# A helical minibinder against a tail fiber assembly protein

The target is a Caudovirales tail fiber assembly protein from Caballeronia, possibly a single domain of it.

Target sequence: MSITAAFVDNGVVANMVVMPDDYDNSDPNVIALPADSTVTFGWLYDGTTFTMTQDLITNTYNGLAASANVVIKRLTAKNDPSLSVWQSYLAELENMDLSANNPPQWPTRP

The binder has 84 residues and starts as: SLSKEELEKSIEEIVEKLAIIFKVVGNEKRFVEVLNKVLAEIKEAIEKGEEITEEKLDEIVAEVLKRDSGVPELAQFYLDLKNN

Computed backbone of the complex, before any changes:
């Protein structure tokens, strides 16, 4: 069995480590993560809470939007009936208030 | 299993698609790190005698992007580019 932990250096996740589930956490810079955690390197840690930086938020948004646009272009060329679902997803992304939550509550891909 | 020539072409396509992705996120250093890890995992799979197919390559690229790009969502972006 294994767990994932974040190694934090100067308030920033500098690495992700996988270790045995019998890990003894005596190091304050190694923070065990829940199995469902989305925390990864580059996130900020204040001693209690992990948050994304604005750069990471922007990069994630740009990746999601670019990915959606690739799919939309393909569905348009095929006159695919799922096109409207993807257009709604992209509109939802573009209308997000990215400052409302950290991490942002990304809409579910279709 | 891919021939040597097919594998070389597939690697060129991987590089091209990763370059597109990392241009979107503006991170040349991370591009190089991800590419090196992808190439290392392909080499390791070959050395272990694993069958190298397009599907295996997609799995390697997607898993490295999910694990090591800092933006796990880029794994799906790669797959979307490949399927276009």
């Amino acid at each position: 069995m294994s767990i994932t932990a974040a190694f934090v250096d100067n308030g920033v996740v500098a690495n992700m480590v996988v270790m045995p589930d019998d890990y003894d956490n005596s190091d304050p810079n190694v923070i065990a993560l829940p199995a469902d955690s989305t925390v990864t390197f580059g996130w900020l840690y204040d001693g209690t809470t992990f948050t994304m930086t604005q750069d990471l938020i922007t990069n994630t948004y740009n990746g999601l939007a670019a990915s959606a646009n690739v799919v939309i272009k393909r569905l348009t060329a095929k006159n695919d009936p799922s096109l409207s679902v993807w257009q709604s997803y992209l509109a939802e992304l573009e209308n997000m208030d990215l400052s409302a939550n950290n991490p942002p509550q990304w809409p579910t891909r279709p | 299993s891919l021939s040597k020539e097919e594998l070389e072409k597939s690697i060129e396509e991987i590089v091209e698609k990763l370059a597109i992705i990392f241009k979107v996120v503006g991170n040349e250093k991370r591009f190089v790190e991800v590419l090196n890890k992808v190439l290392a995992e392909i080499k390791e799979a070959i050395e272990k005698g694993e069958e190298i197919t397009e599907e295996k390559l997609d799995e390697i690229v997607a898993e490295v992007l999910k694990r090591d790009s800092g933006v796990p969502e880029l794994a799906q972006f790669y797959l979307d580019l490949k399927n276009n």

The site is mainly a helical face running from target L56 to R74, flanked by N15 on a strand and T40, F41 and R109 in loops. Binder V24 and V25 in helix 1, V71 in a loop, and E73, Q76, F77, D80 and L81 in helix 4 lie against it, as does the terminal N84. All structures and binding effects described here are predicted, not measured. Each variant is compared with the parent sequence, the best design up to that point.

## Helices 1 and 3 and their surroundings

N27D comes out ahead in the prediction and enters the parent sequence. This binder loop position has no lasting contact with the target as either amide or acid, so contacts do not explain the gain.

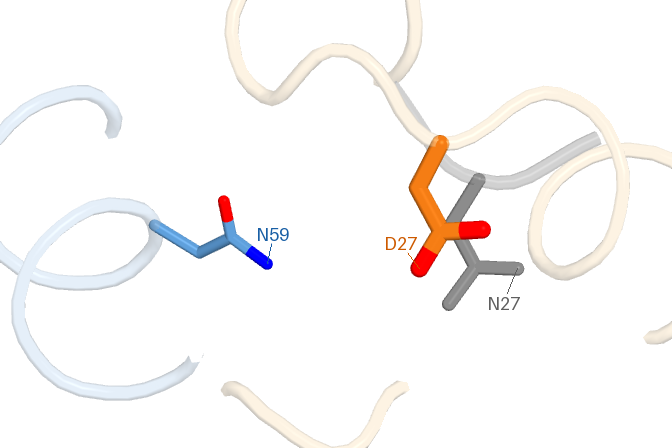
Binder N27D near target N59, with the old side chain gray, the new one orange and target residues blue. Throughout, dashed lines are the polar contacts of just the one model drawn; a bond that most other predictions lack is treated as absent in the text.

V25I with R67L ranks lower. Isoleucine meets target N59 just as valine does, while position 67 in helix 3 trades a glancing contact with target F41 for one with T40. The added bulk finds no new partner, but the cost cannot be divided between the changes.

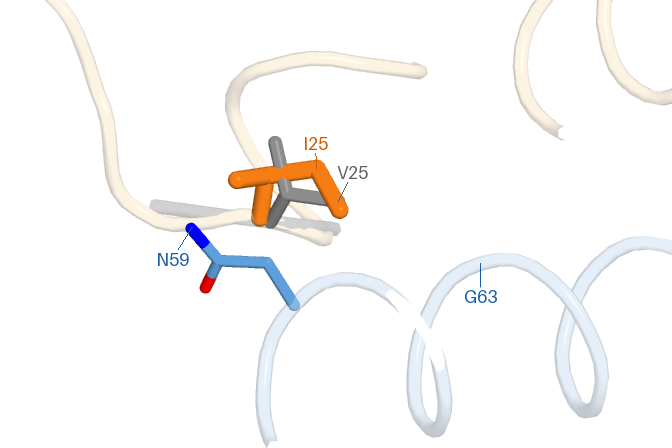
Binder V25I beside target N59 and G63.

The calculation disfavors K66R with R67L. Binder position 66 stays clear of the target, and leucine at 67 grazes target F41 much as arginine does. The pair removes a positive charge with little visible effect on contacts.

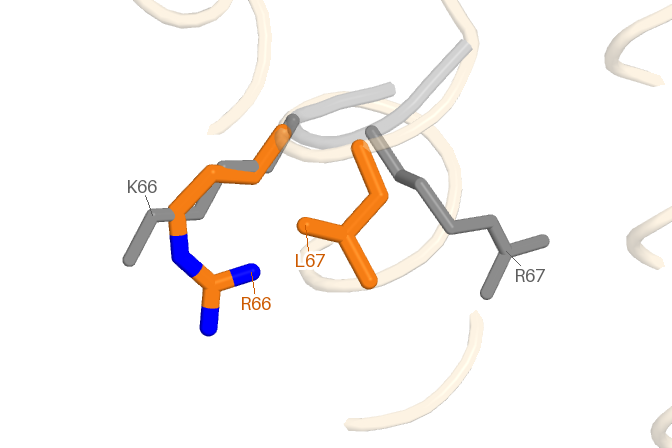
Binder R67L and K66R, with no target residue close enough to draw.

V24I with A75P falls far behind in the prediction, and the binder can no longer be placed reliably. Binder V24 normally rests on target N62 and A66, whereas A75 makes no regular contact. Isoleucine may crowd that fit, and proline, lacking a backbone NH, may distort helix 4.

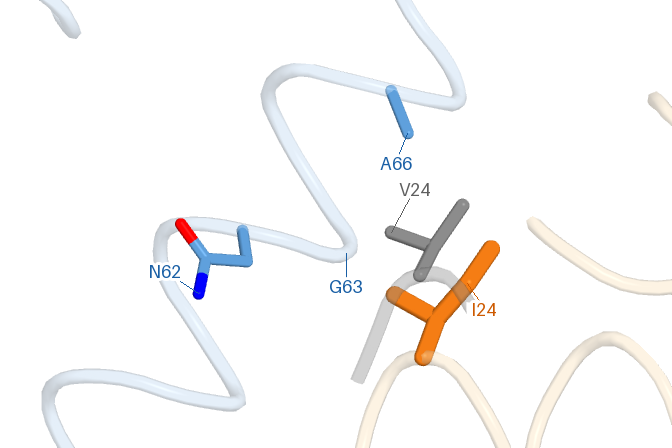
Binder V24I against target N62, G63 and A66.

K66R alone ranks about level with the parent sequence and is not kept. The charge is conserved, and neither side chain engages the target.

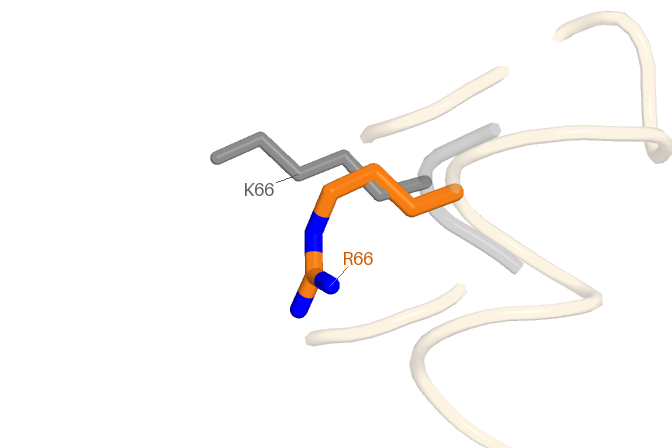
Binder K66R, with no target residue within drawing range.

R67L with D68N also leaves the ranking essentially unchanged, and the parent sequence stays. The leucine brushes target M16, T40 and F41, while the asparagine keeps the aspartate's faint contact with F41. Together they remove two opposite charges, preserving the net charge.

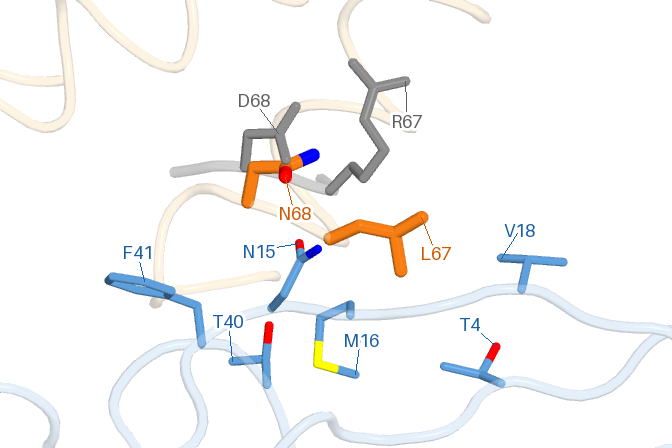
Binder R67L and D68N near target N15, M16, T40 and F41.

On its own, R67L is disfavored by the calculation. A backbone hydrogen bond to target T40 replaces the light touch on F41, but such a bond does not require a leucine side chain. Comparison with the previous variant suggests that D68N offsets the cost of R67L.

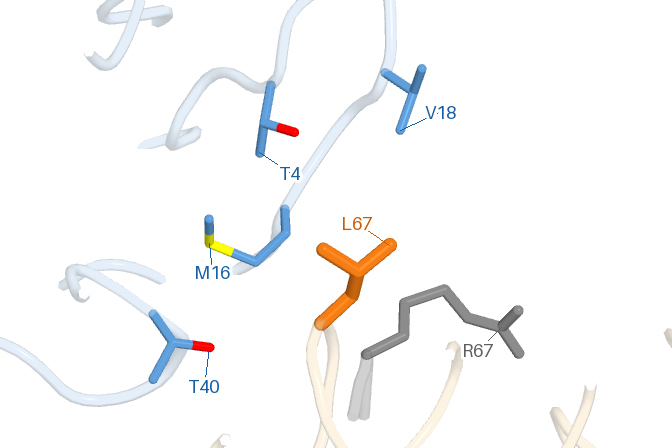
Binder R67L near target T4, M16, V18 and T40.

V24I with K66R ranks far lower. Where valine sits firmly on target N62 and A66, isoleucine only skims them, and binder position 66 again makes no contact. Since K66R alone is neutral, suspicion falls on position 24.

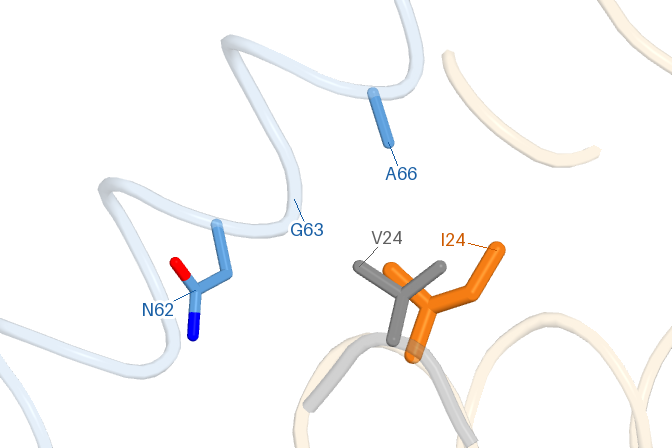
Binder V24I facing target N62, G63 and A66.

V24I alone comes out behind in the prediction, though less severely. It keeps target A66 but loses N62. Helix 1 probably approaches the target too closely here to accommodate an extra methylene; why adding K66R deepens the loss is unclear.

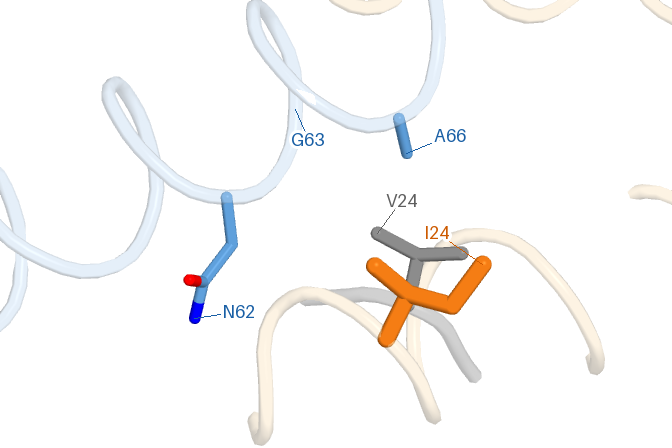
Binder V24I alongside target N62, G63 and A66.

## Helix 4 and the rim at target F41

E73R with N83S is strongly disfavored by the calculation, which finds no dependable binding arrangement. In the parent sequence, binder E73 lies against target L64 and N83 only grazes R74. Reversing a charge within the interface is the likelier cause, although neither change is tested alone.

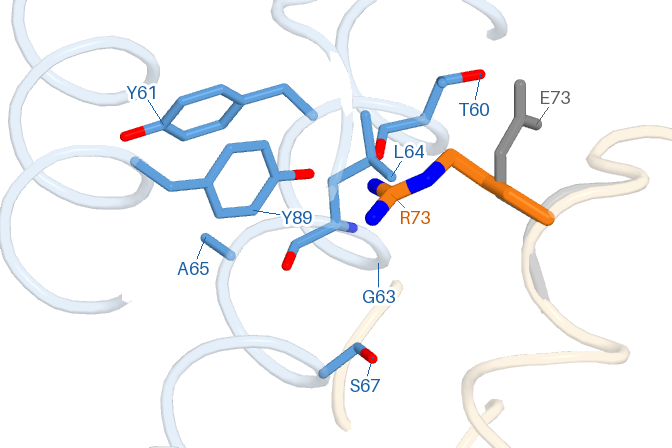
Binder E73R laid onto the earlier design's pose, near target T60, L64 and S67.

R30Q with D68N ranks higher, and both changes join N27D in the parent sequence. Binder R30, in helix 2, gives up its packing against target F41, and position 68 loses its slight contact there. Binder R67 now settles onto that ring. Neutralizing the two neighbors may free R67 to do so, but the credit belongs to the pair.

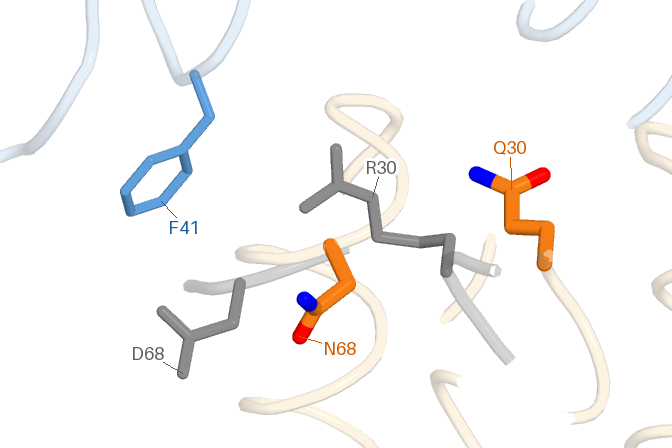
Binder R30Q and D68N around target F41.

With F77R the design drops far behind in the prediction and has no trustworthy docking. The phenylalanine covers target A66 and S67, small residues that leave room for a broad ring. Arginine would probably bury a charge there with no acidic partner.

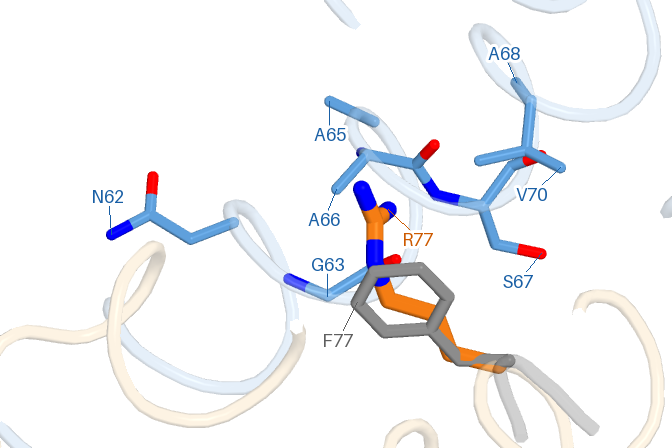
Binder F77R laid onto the earlier design's pose, over target G63, A66, S67 and V70.

K66H with L81R ranks much lower, again without a well-defined complex. Binder K66 has only a marginal contact with target F41 in this parent sequence, while L81 makes a hydrophobic contact with V70. Putting a charge against that valine plausibly costs more, though the changes are not separated.

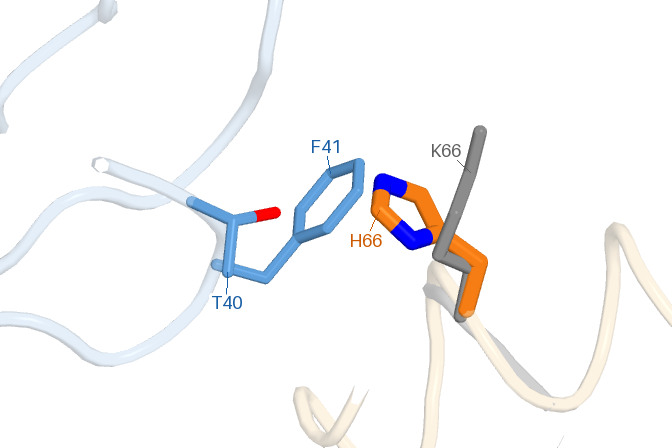
Binder K66H laid onto the earlier design's pose, near target T40 and F41.

The calculation heavily disfavors E73K with D80K and cannot settle on a placement. Binder E73 normally contacts target L64, while D80 hydrogen-bonds to target S67, rests against target V71 and forms a salt bridge with R109. Lysine at 80 would face that arginine with a like charge, but the second reversal may contribute too.

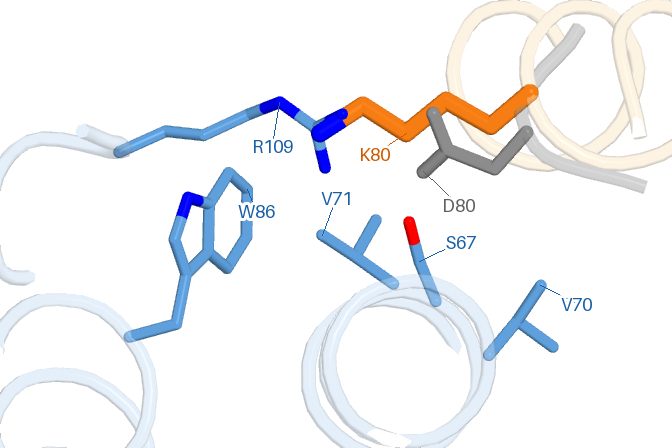
Binder D80K laid onto the earlier design's pose, near target S67, V71 and R109.

R67M with F77M comes out far behind in the prediction, its binding mode uncertain. Binder R67 now hydrogen-bonds to target N15 as well as lying on F41, and methionine cannot donate that bond. At 77, a flexible chain replaces the flat ring over target A66 and S67. Either loss could matter.

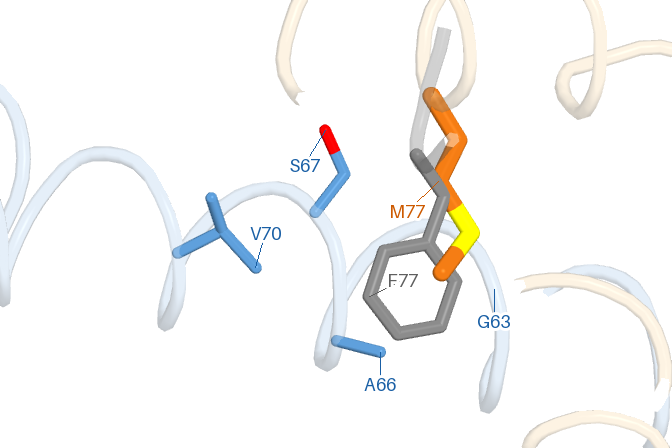
Binder F77M over target G63, A66, S67 and V70.

## The two ends of the target helix

V25T with R67L ranks far lower. Threonine retains target N59 but loses N62, and leucine gives up both N15 and F41. Farther away, binder L81 leaves target V70 while binder N84 gains R74, hinting that the whole binder shifts. R67L already carries a cost in the earlier parent sequence, so threonine cannot take all the blame.

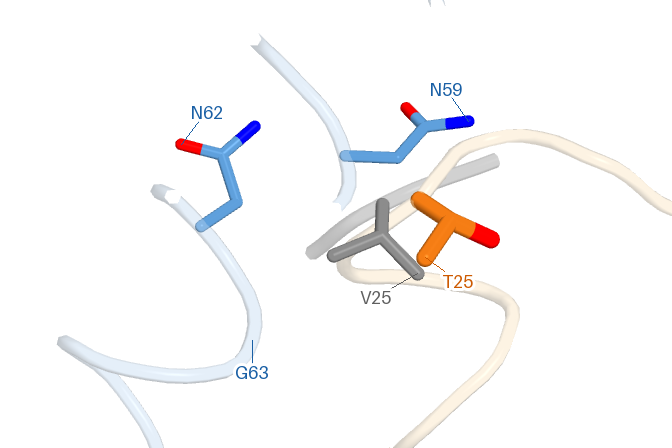
Binder V25T beside target N59, N62 and G63.

N84F is disfavored by the calculation. The binder's terminal asparagine just reaches target V70 and R74, and phenylalanine lies against both more fully. The contacts do not account for the loss; a closer fit need not improve predicted binding.

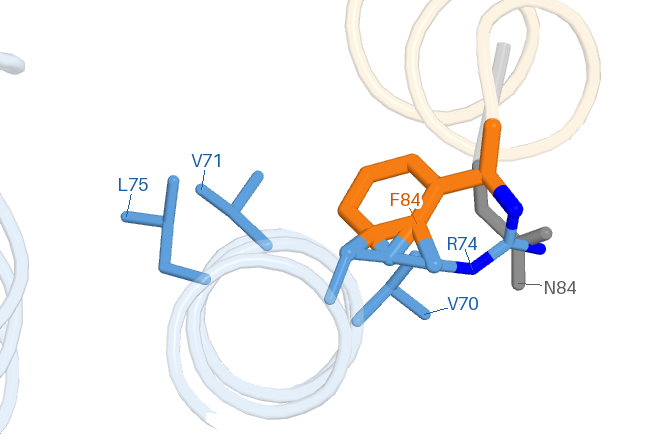
Binder N84F near target V70, V71, R74 and L75.

V71T lands far behind in the prediction. The binder's valine contacts target N59 and T60, whereas threonine keeps only T60. The two side chains have nearly the same shape, so the likely problem is a hydroxyl where a methyl is needed. Even polar target residues offer carbon surfaces for nonpolar packing.

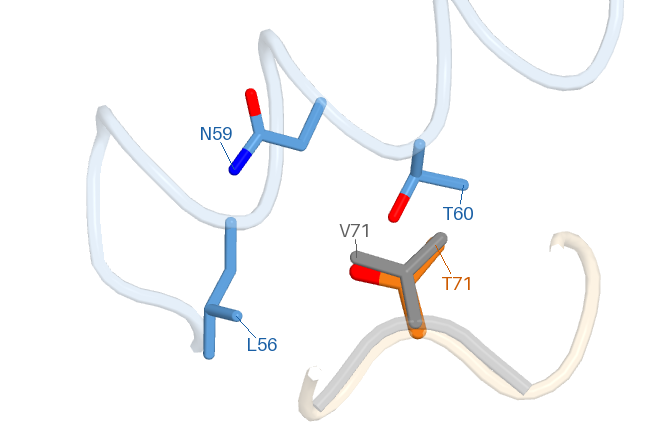
Binder V71T beside target L56, N59 and T60.

F77L with D80S ranks much lower and yields no reliable model of the complex. Leucine offers less surface than the ring covering target A66 and S67. Serine is shorter than aspartate and cannot form the salt bridge to target R109. Their separate contributions are unresolved.

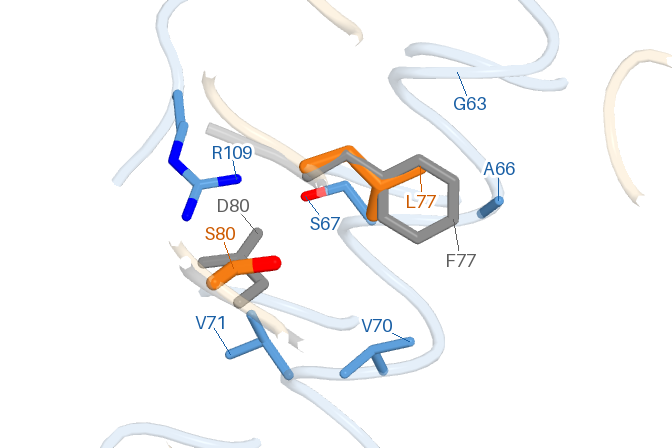
Binder D80S and F77L laid onto the earlier design's pose, near target A66, S67, V70 and R109.

## The whole interface

The best design carries N27D, R30Q and D68N. It ranks far higher than the start, and its interface is predicted with confidence.

Final sequence: SLSKEELEKSIEEIVEKLAIIFKVVGDEKQFVEVLNKVLAEIKEAIEKGEEITEEKLDEIVAEVLKRNSGVPELAQFYLDLKNN

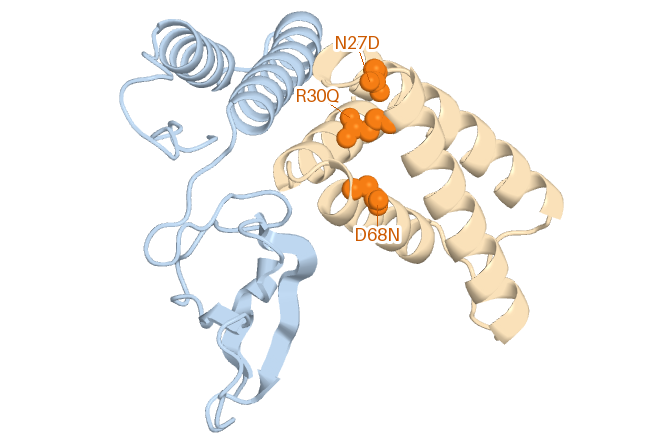
The final complex, with the target pale blue, the binder pale orange and side chains that differ from the start as orange spheres.

The predictions favor compact nonpolar side chains against target N59 to A66, supplied by binder V24, V25 and V71. Single changes argue against extra bulk at 24 and a hydroxyl at 71; the preference at 25 rests on paired changes.

On helix 4, they favor phenylalanine at 77 over target A66 and S67. Paired changes also support keeping leucine at 81 against target V70, glutamate at 73 by L64, and aspartate at 80 for S67 and R109. Binder P72 and Q76 add contacts with target T40 and R109 but are untested.

At the rim, the calculation favors arginine at binder 67, reaching target N15 and F41, together with neutral amides at 30 and 68 and an aspartate at 27. It argues against new positive charges on the binding face of helix 4, smaller replacements for F77, and a phenylalanine at the binder's C-terminus.